The target is an HTH merR-type domain-containing protein.

Target sequence: MKVNELAKRAGVTAETVRHYAREQLLAPERHPDNGYQLFSDTDLERLHFIQRARKLGFSVAEIREILAHADQGDSPCPLVRDLLASRLPQVRARIAELEALAQRMEHALASWQDMPDGTPDGHSVCRLIESFPDAAPAKETP

Starting binder sequence: GGEDARRLIELMREFVRIAEDMPEAKNHVDDFREIAEEFEAMPEDREVGDDYREDLMIMAQKVVEKVDNPELVRIARQIMEVAA

The two are predicted to dock like this:
Amino acid sequence: MKVNELAKRAGVTAETVRHYAREQLLAPERHPDNGYQLFSDTDLERLHFIQRARKLGFSVAEIREILAHADQGDSPCPLVRDLLASRLPQVRARIAELEALAQRMEHALASWQDMPDGTPDGHSVCRLIESFPDAAPAKETP
Amino acid sequence: GGEDARRLIELMREFVRIAEDMPEAKNHVDDFREIAEEFEAMPEDREVGDDYREDLMIMAQKVVEKVDNPELVRIARQIMEVAA
């Protein structure tokens, strides 16, 4: 099948299909007379795999490595598990950081609700921020 | 940018118009028509990406190698110049 048919079947743009072919995630043959890219049903299955891996946050480079293991007859499952296992704690730590930030914002808004506005005078820029405690690292993990 | 895409659309449409009824060249027509349509659906200021440049170079080179029509070969060489 040609690029536009594959793109339609996979629910992606023709540009995405061309990009994955150029990045060697898909391996279309080229017609010897006109140079058209020709894709198989195996390429459609591979494109569906790529889409699922992208949704899990894998990069093109990581997906290429995963597919290279599979193409050599080696299971890519240990690699996939290792990549997610190393990434998941980092994502969890970022979620915790954002939650702590949101709590600081809520507390700041609550503490400021009765504070009058200040006028900048060369000594003070904003009394709200200047009144906010300069916290030790432990603020984010009460 | 968008100048390359507009120029490539013009060249591909001209190729298609001349070649679609020529038995020796009609098998080179479909992908040039399809890429022109893809570019026409993009924002006018969109740059032509390396993915398209590679495809256009390969297909235009096949025209130069396989087609005996001097006007179509000239158009293909112009496509290659813009896509380079």

Nothing here was measured in a lab: every structure is computed, and each effect is judged from a prediction of the interface.

What happens when the starting binder takes the edit D51A? D51, in the binder's third helix, lies against the target's R18, H19 and R22, with a hydrogen bond to H19 and a salt bridge to R22.

Predicted affinity increases. A51 still rests against R18 and R22, though both polar bonds and the contact with H19 are gone. A charged group pays a price for shedding water, and the aspartate's bonds may not have repaid it in this spot. Alanine is also smaller and well suited to a helix. This design becomes the reference, the best so far and the base for further edits.

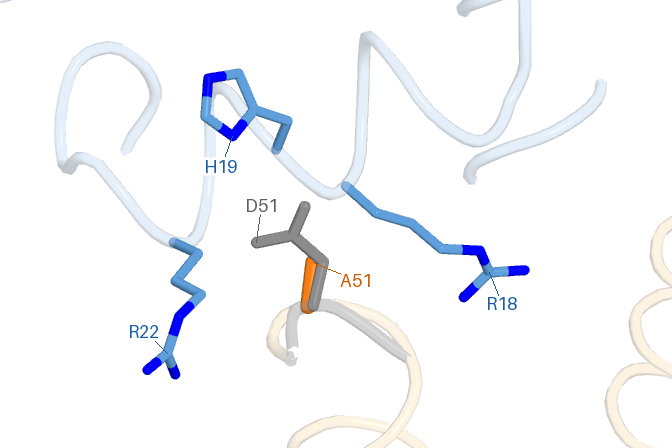
D51A beside the target's R18, H19 and R22, with the old side chain in gray, the new one in orange and the target's residues in blue. Here and below, any dashes link polar atoms that lie close in one sampled model; the text follows the consensus of the predictions, so the two can differ.

How does the reference respond to M59S? M59, farther along the third helix, leans on the aromatic ring of the target's Y36.

The edit is strongly disfavored by the calculation. The variant has no reliable placement on the target, so its contacts cannot be read. Serine is short and polar, and it probably leaves a gap where methionine supplied a nonpolar surface for Y36. The reference keeps M59.

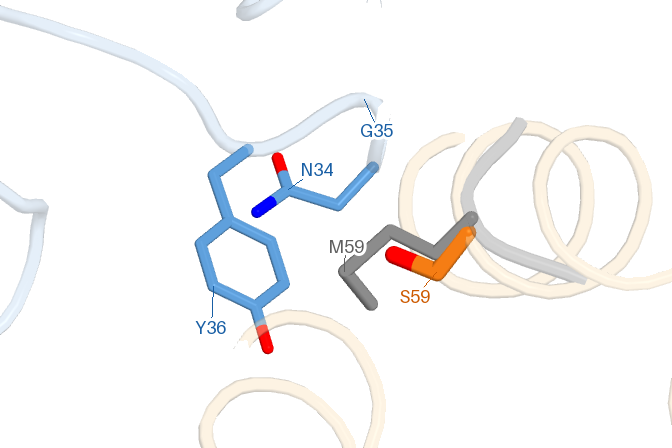
M59S laid onto the reference's pose, near the target's N34, G35 and Y36.

What does D55S do? The binder's D55 sits between positions 51 and 59 on the same face of the helix. It forms salt bridges with the target's R18 and R30 and a hydrogen bond with its Q37.

Predicted affinity decreases sharply, and the model cannot settle on a bound arrangement. Serine can form hydrogen bonds, but it has a shorter reach and no charge. The likely problem is that the target's arginines lose a negative partner that sat between them. D55 stays.

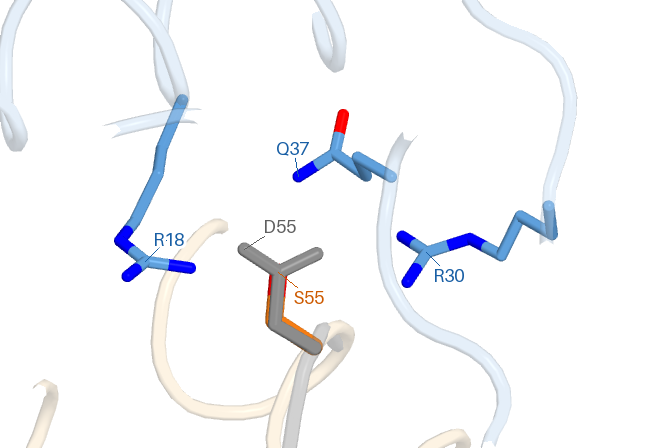
D55S laid onto the reference's pose, with the target's R18, R30 and Q37.

What is the effect of E34L, in the binder's second helix? In the reference, E34 makes a hydrogen bond with the target's N4.

This design underperforms in silico by a wide margin, and no trustworthy complex emerges. Leucine cannot hydrogen-bond through its side chain, and it would bring a greasy group to a polar patch that includes the target's K2 and N4. The lost negative charge may matter too, since the bond to N4 alone seems a thin explanation for so large a drop. The edit is dropped.

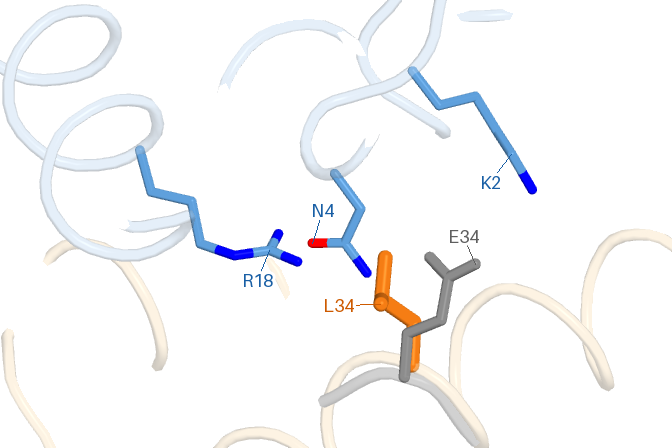
E34L laid onto the reference's pose, near the target's K2, N4 and R18.

How does M59Y fare? The methionine it replaces is the binder residue that lies against the target's Y36.

The calculation favors it. Y59 keeps the contact with Y36, extends to the target's G35 and forms a hydrogen bond with its R18. Nearby, the binder's D31 trades its salt bridge with the target's K2 for one with R18, and the binder's K62 comes into contact with G35. The binder's N27 and V29 lose their backbone hydrogen bonds to Y36.

Taken with the serine result, this suggests that position 59 needs enough bulk to fill the space beside Y36, and that a ring with a polar tip can also engage R18. The design carrying D51A/M59Y is the new reference.

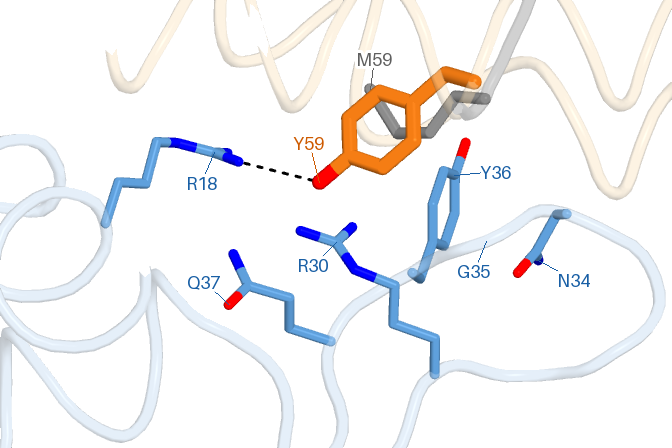
M59Y among the target's R18, R30, N34, G35, Y36 and Q37.

What follows from K62F? K62, in the binder's third helix, runs along the target's D33, N34 and G35 and makes a hydrogen bond to the backbone of its P32.

The edit is predicted to be deleterious. F62 touches the same stretch, from P32 to G35, but makes no hydrogen bond. This loop appears to prefer a side chain that can donate to a backbone carbonyl, and lysine's positive charge may also suit the neighboring D33. The reference is unchanged.

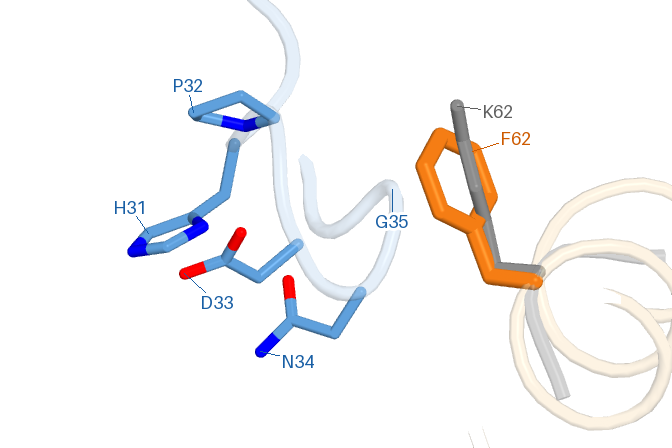
K62F against the target's H31, P32, D33, N34 and G35.

What about D30I? The side chain of D30, in the binder's second helix, forms a salt bridge with the target's K2, while a backbone hydrogen bond links the residue to the target's Y36.

Predicted affinity decreases. The binder adopts a different pose, in which I30 lies against the target's G35 and Y36 and makes neither of the old bonds. Isoleucine branches close to the backbone and may fit poorly in the original arrangement. With the whole pose changed, however, the loss cannot be pinned on the salt bridge. D30 is retained.

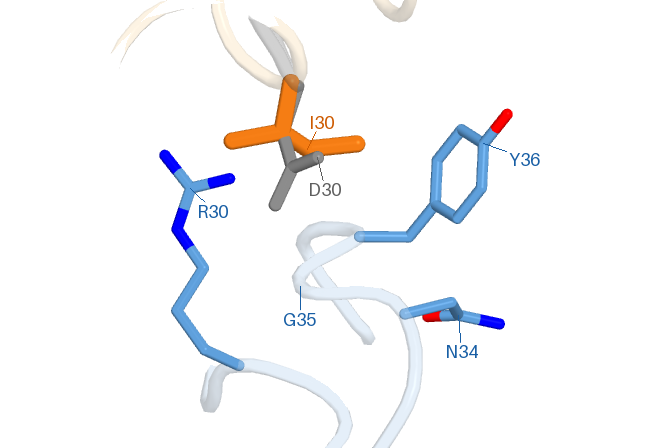
D30I with the old binder laid onto the new pose, near the target's R30, N34, G35 and Y36.

How does the design behave with A51N? The reference's A51 sits against the target's R18 and R22.

The calculation disfavors this edit heavily and finds no dependable way to dock the variant. Asparagine is about the size of the original aspartate but lacks the charge that paired with R22. It plausibly brings back the cost of burying a polar group without that compensation, and it is a poorer helix former than alanine. Position 51 remains alanine.

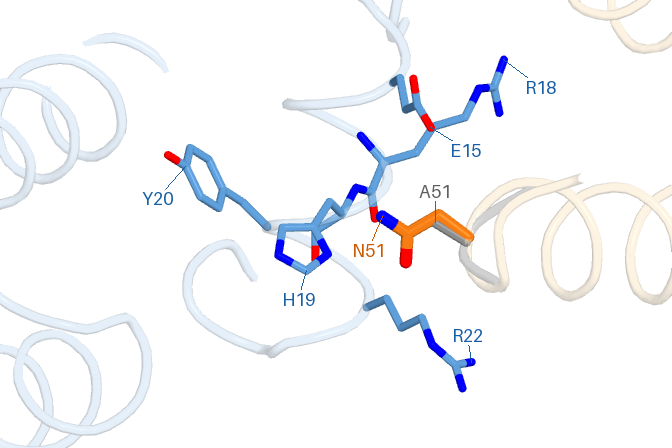
A51N laid onto the reference's pose, with the target's E15, R18, H19, Y20 and R22.

What does K62M bring? The binder's lysine at this position bonds to the backbone of the target's P32 and lies along D33, N34 and G35.

The variant underperforms the reference in silico. M62 preserves the contacts with D33, N34 and G35 but loses the hydrogen bond to P32. Methionine is long and flexible like lysine, so this result and the phenylalanine one both point to the charged amino group as the useful feature. K62 stays in place.

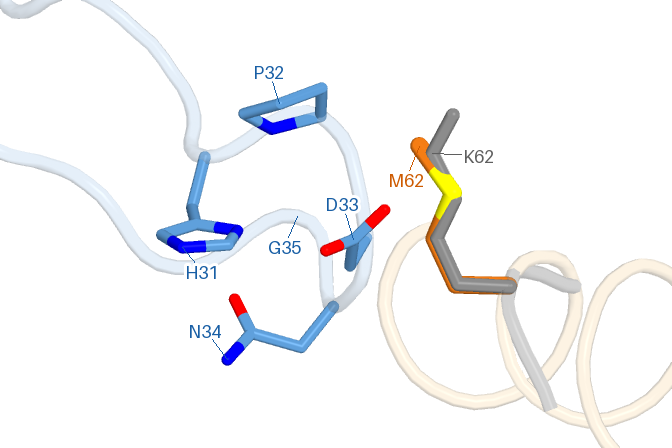
K62M alongside the target's H31, P32, D33, N34 and G35.

Where does H28F lead? H28, in the binder's second helix, touches the target's N34 and, in the current reference, has a backbone hydrogen bond to its Y36.

It is disfavored by the calculation. F28 still meets N34, but the backbone bond to Y36 is now made by the binder's N27. The binder's D31 switches its salt bridge from the target's R18 back to K2, its E38 picks up R18, and its K62 loses touch with the target's G35. These gains and losses offer no clear explanation, though the polar ring of histidine may be a better neighbor for N34. The edit is not kept.

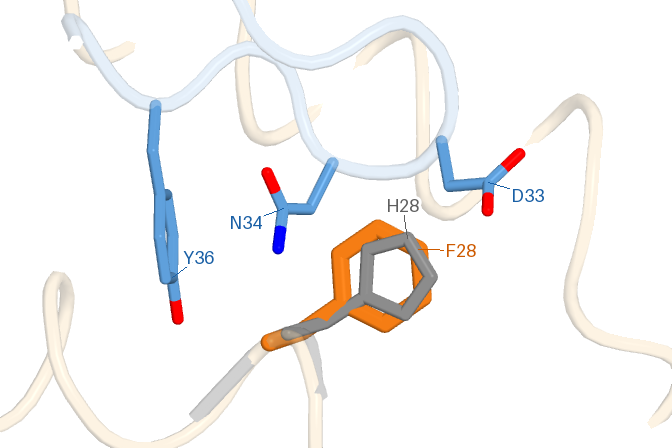
H28F near the target's D33, N34 and Y36.

What is the result of D31G? D31, also in the binder's second helix, forms a salt bridge with the target's R18, rests on its Y36 and makes a backbone hydrogen bond to that tyrosine.

The edit is predicted to be beneficial. G31 keeps the backbone bond and gives up the other contacts. Around it, the binder's N27 regains a backbone bond to Y36, and its E38 comes against the target's A14. The binder's E34 exchanges its hydrogen bond with the target's N4 for a salt bridge with K2.

Removing the side chain may let the helix settle more comfortably against Y36. The lost salt bridge is perhaps affordable because the binder's D55 and Y59 already engage R18. The reference now carries D31G/D51A/M59Y.

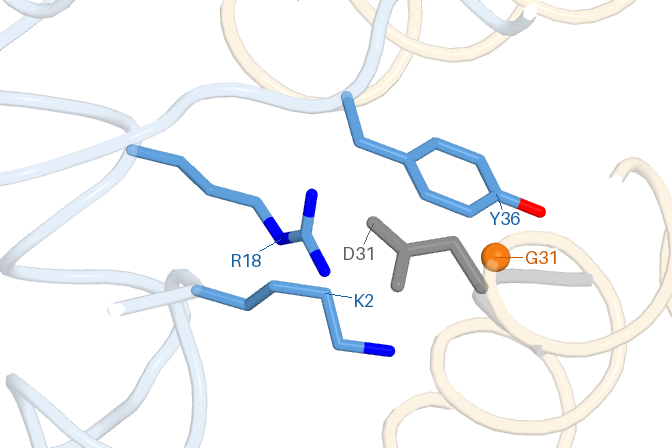
D31G with the target's K2, R18 and Y36.

How does D55L play out? The binder's aspartate here links the target's R18 and R30 through salt bridges and hydrogen-bonds to its Q37.

Predicted affinity decreases steeply, leaving no credible bound structure to inspect. Leucine is roughly as long as aspartate but can make none of those bonds. Since both a small polar residue and a nonpolar one fare so poorly, the negative charge is probably what this site requires. The reference keeps D55.

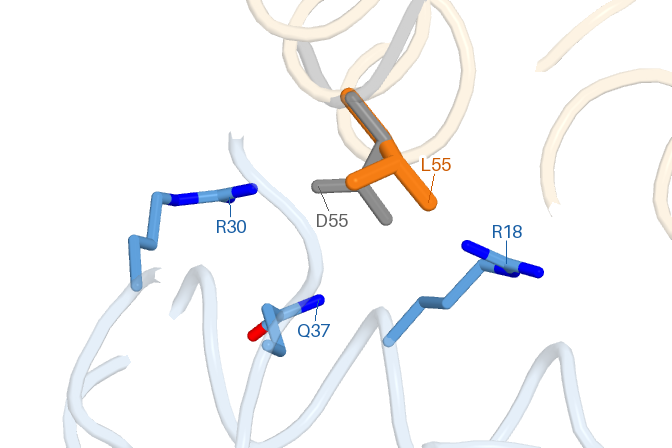
D55L laid onto the reference's pose, facing the target's R18, R30 and Q37.

What comes of D50E? D50, in the binder's third helix, touches the target's R22. It formed a salt bridge with that arginine in the starting design but does not in the reference.

The edit is predicted to be neutral. E50 touches R22 in the same way, and its longer reach yields no salt bridge. The binder's E54 already pairs with R22, which may leave little for another acid to add. The reference stands.

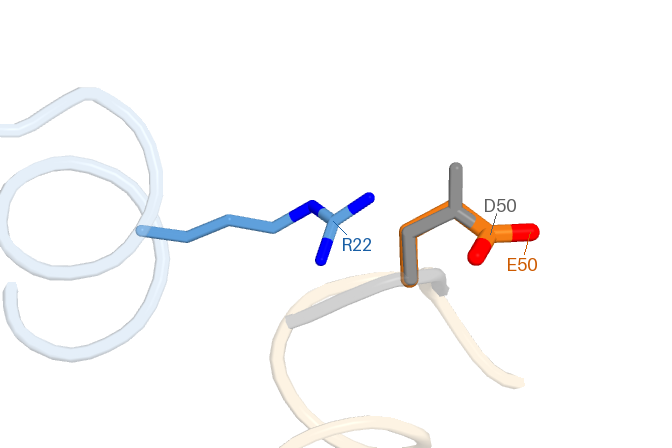
D50E next to the target's R22.

And what of D50Q? It puts an uncharged amide in place of the binder's aspartate beside the target's R22.

Predicted affinity is essentially unchanged. Q50 keeps the contact with R22, which suggests that charge at this position contributes little, in contrast to position 55 on the same helix. The edit is not carried forward.

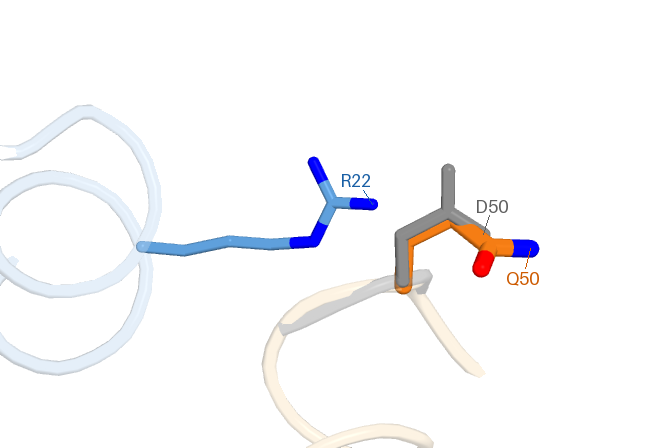
D50Q next to the target's R22.

What happens with D30Y? In the reference, the binder's D30 has its salt bridge with the target's K2 and its backbone hydrogen bond to the target's Y36.

The design performs about as well as the reference in silico. Y30 makes neither bond and instead lies against K2 and Y36. The binder's E34 also gives up its salt bridge with K2 and returns to hydrogen-bonding with the target's N4. Contact through the ring may offset the lost bonds. The aspartate is thus replaceable in the model, and the earlier loss with isoleucine more likely reflects shape than charge. The reference retains D30.

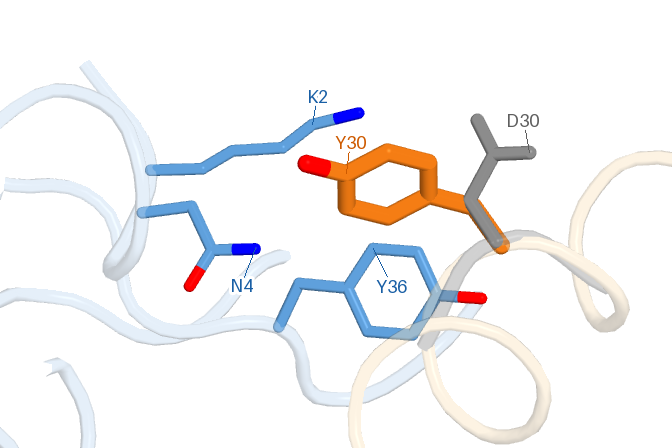
D30Y with the target's K2, N4 and Y36.

How does D50H compare? The aspartate it replaces has the target's R22 as its only contact.

The calculation neither favors nor disfavors it. H50 also rests against R22. An acid, an amide and an imidazole ring all serve about equally, so this position is probably a tolerant one at the edge of the interface. The reference does not change.

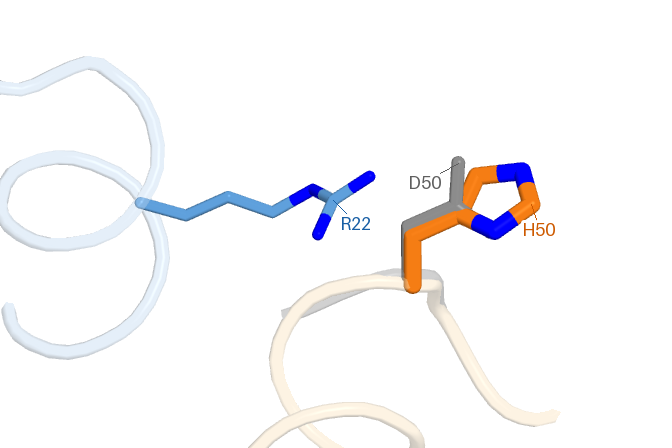
D50H next to the target's R22.

The best design overall carries D31G/D51A/M59Y. It is strongly favored over the starting binder by the calculation, and its interface is modelled with confidence.

Final binder sequence: GGEDARRLIELMREFVRIAEDMPEAKNHVDGFREIAEEFEAMPEDREVGDAYREDLMIYAQKVVEKVDNPELVRIARQIMEVAA

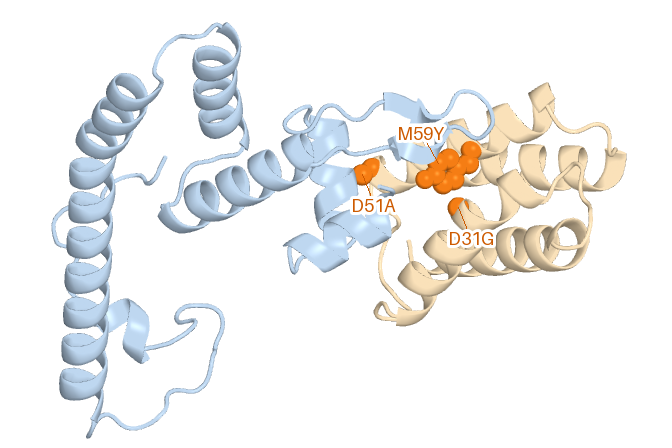
The whole final complex, with the target in pale blue, the binder in pale orange and the side chains that differ from the start as orange spheres.

Against this target, the predictions favor a binder whose third helix places an aspartate at 55, between the target's R18, R30 and Q37. They also favor a tyrosine at 59 to cover the target's G35 and Y36 and bond to R18, a small alanine at 51 against R18 and R22, and a lysine at 62 to reach the backbone of P32. On the binder's second helix, they favor glycine at 31, where the backbone meets the target's Y36, histidine at 28 beside N34, and glutamate at 34 near K2 and N4. The binder's E38, R46 and E54 form salt bridges with the target's R18, E15 and R22 respectively, but their importance is untested.

The choices most disfavored by the predictions are serine or leucine at 55, serine at 59, asparagine at 51 and leucine at 34. Nonpolar residues at 62, phenylalanine at 28 and isoleucine at 30 are also worth avoiding. Position 50 accepts varied polar side chains, and position 30 takes aspartate or tyrosine. Although the target presents many positive charges, an acid does not suit every position facing them: the predictions favor keeping those at 34 and 55, and trading those at 31 and 51 for the smallest residues.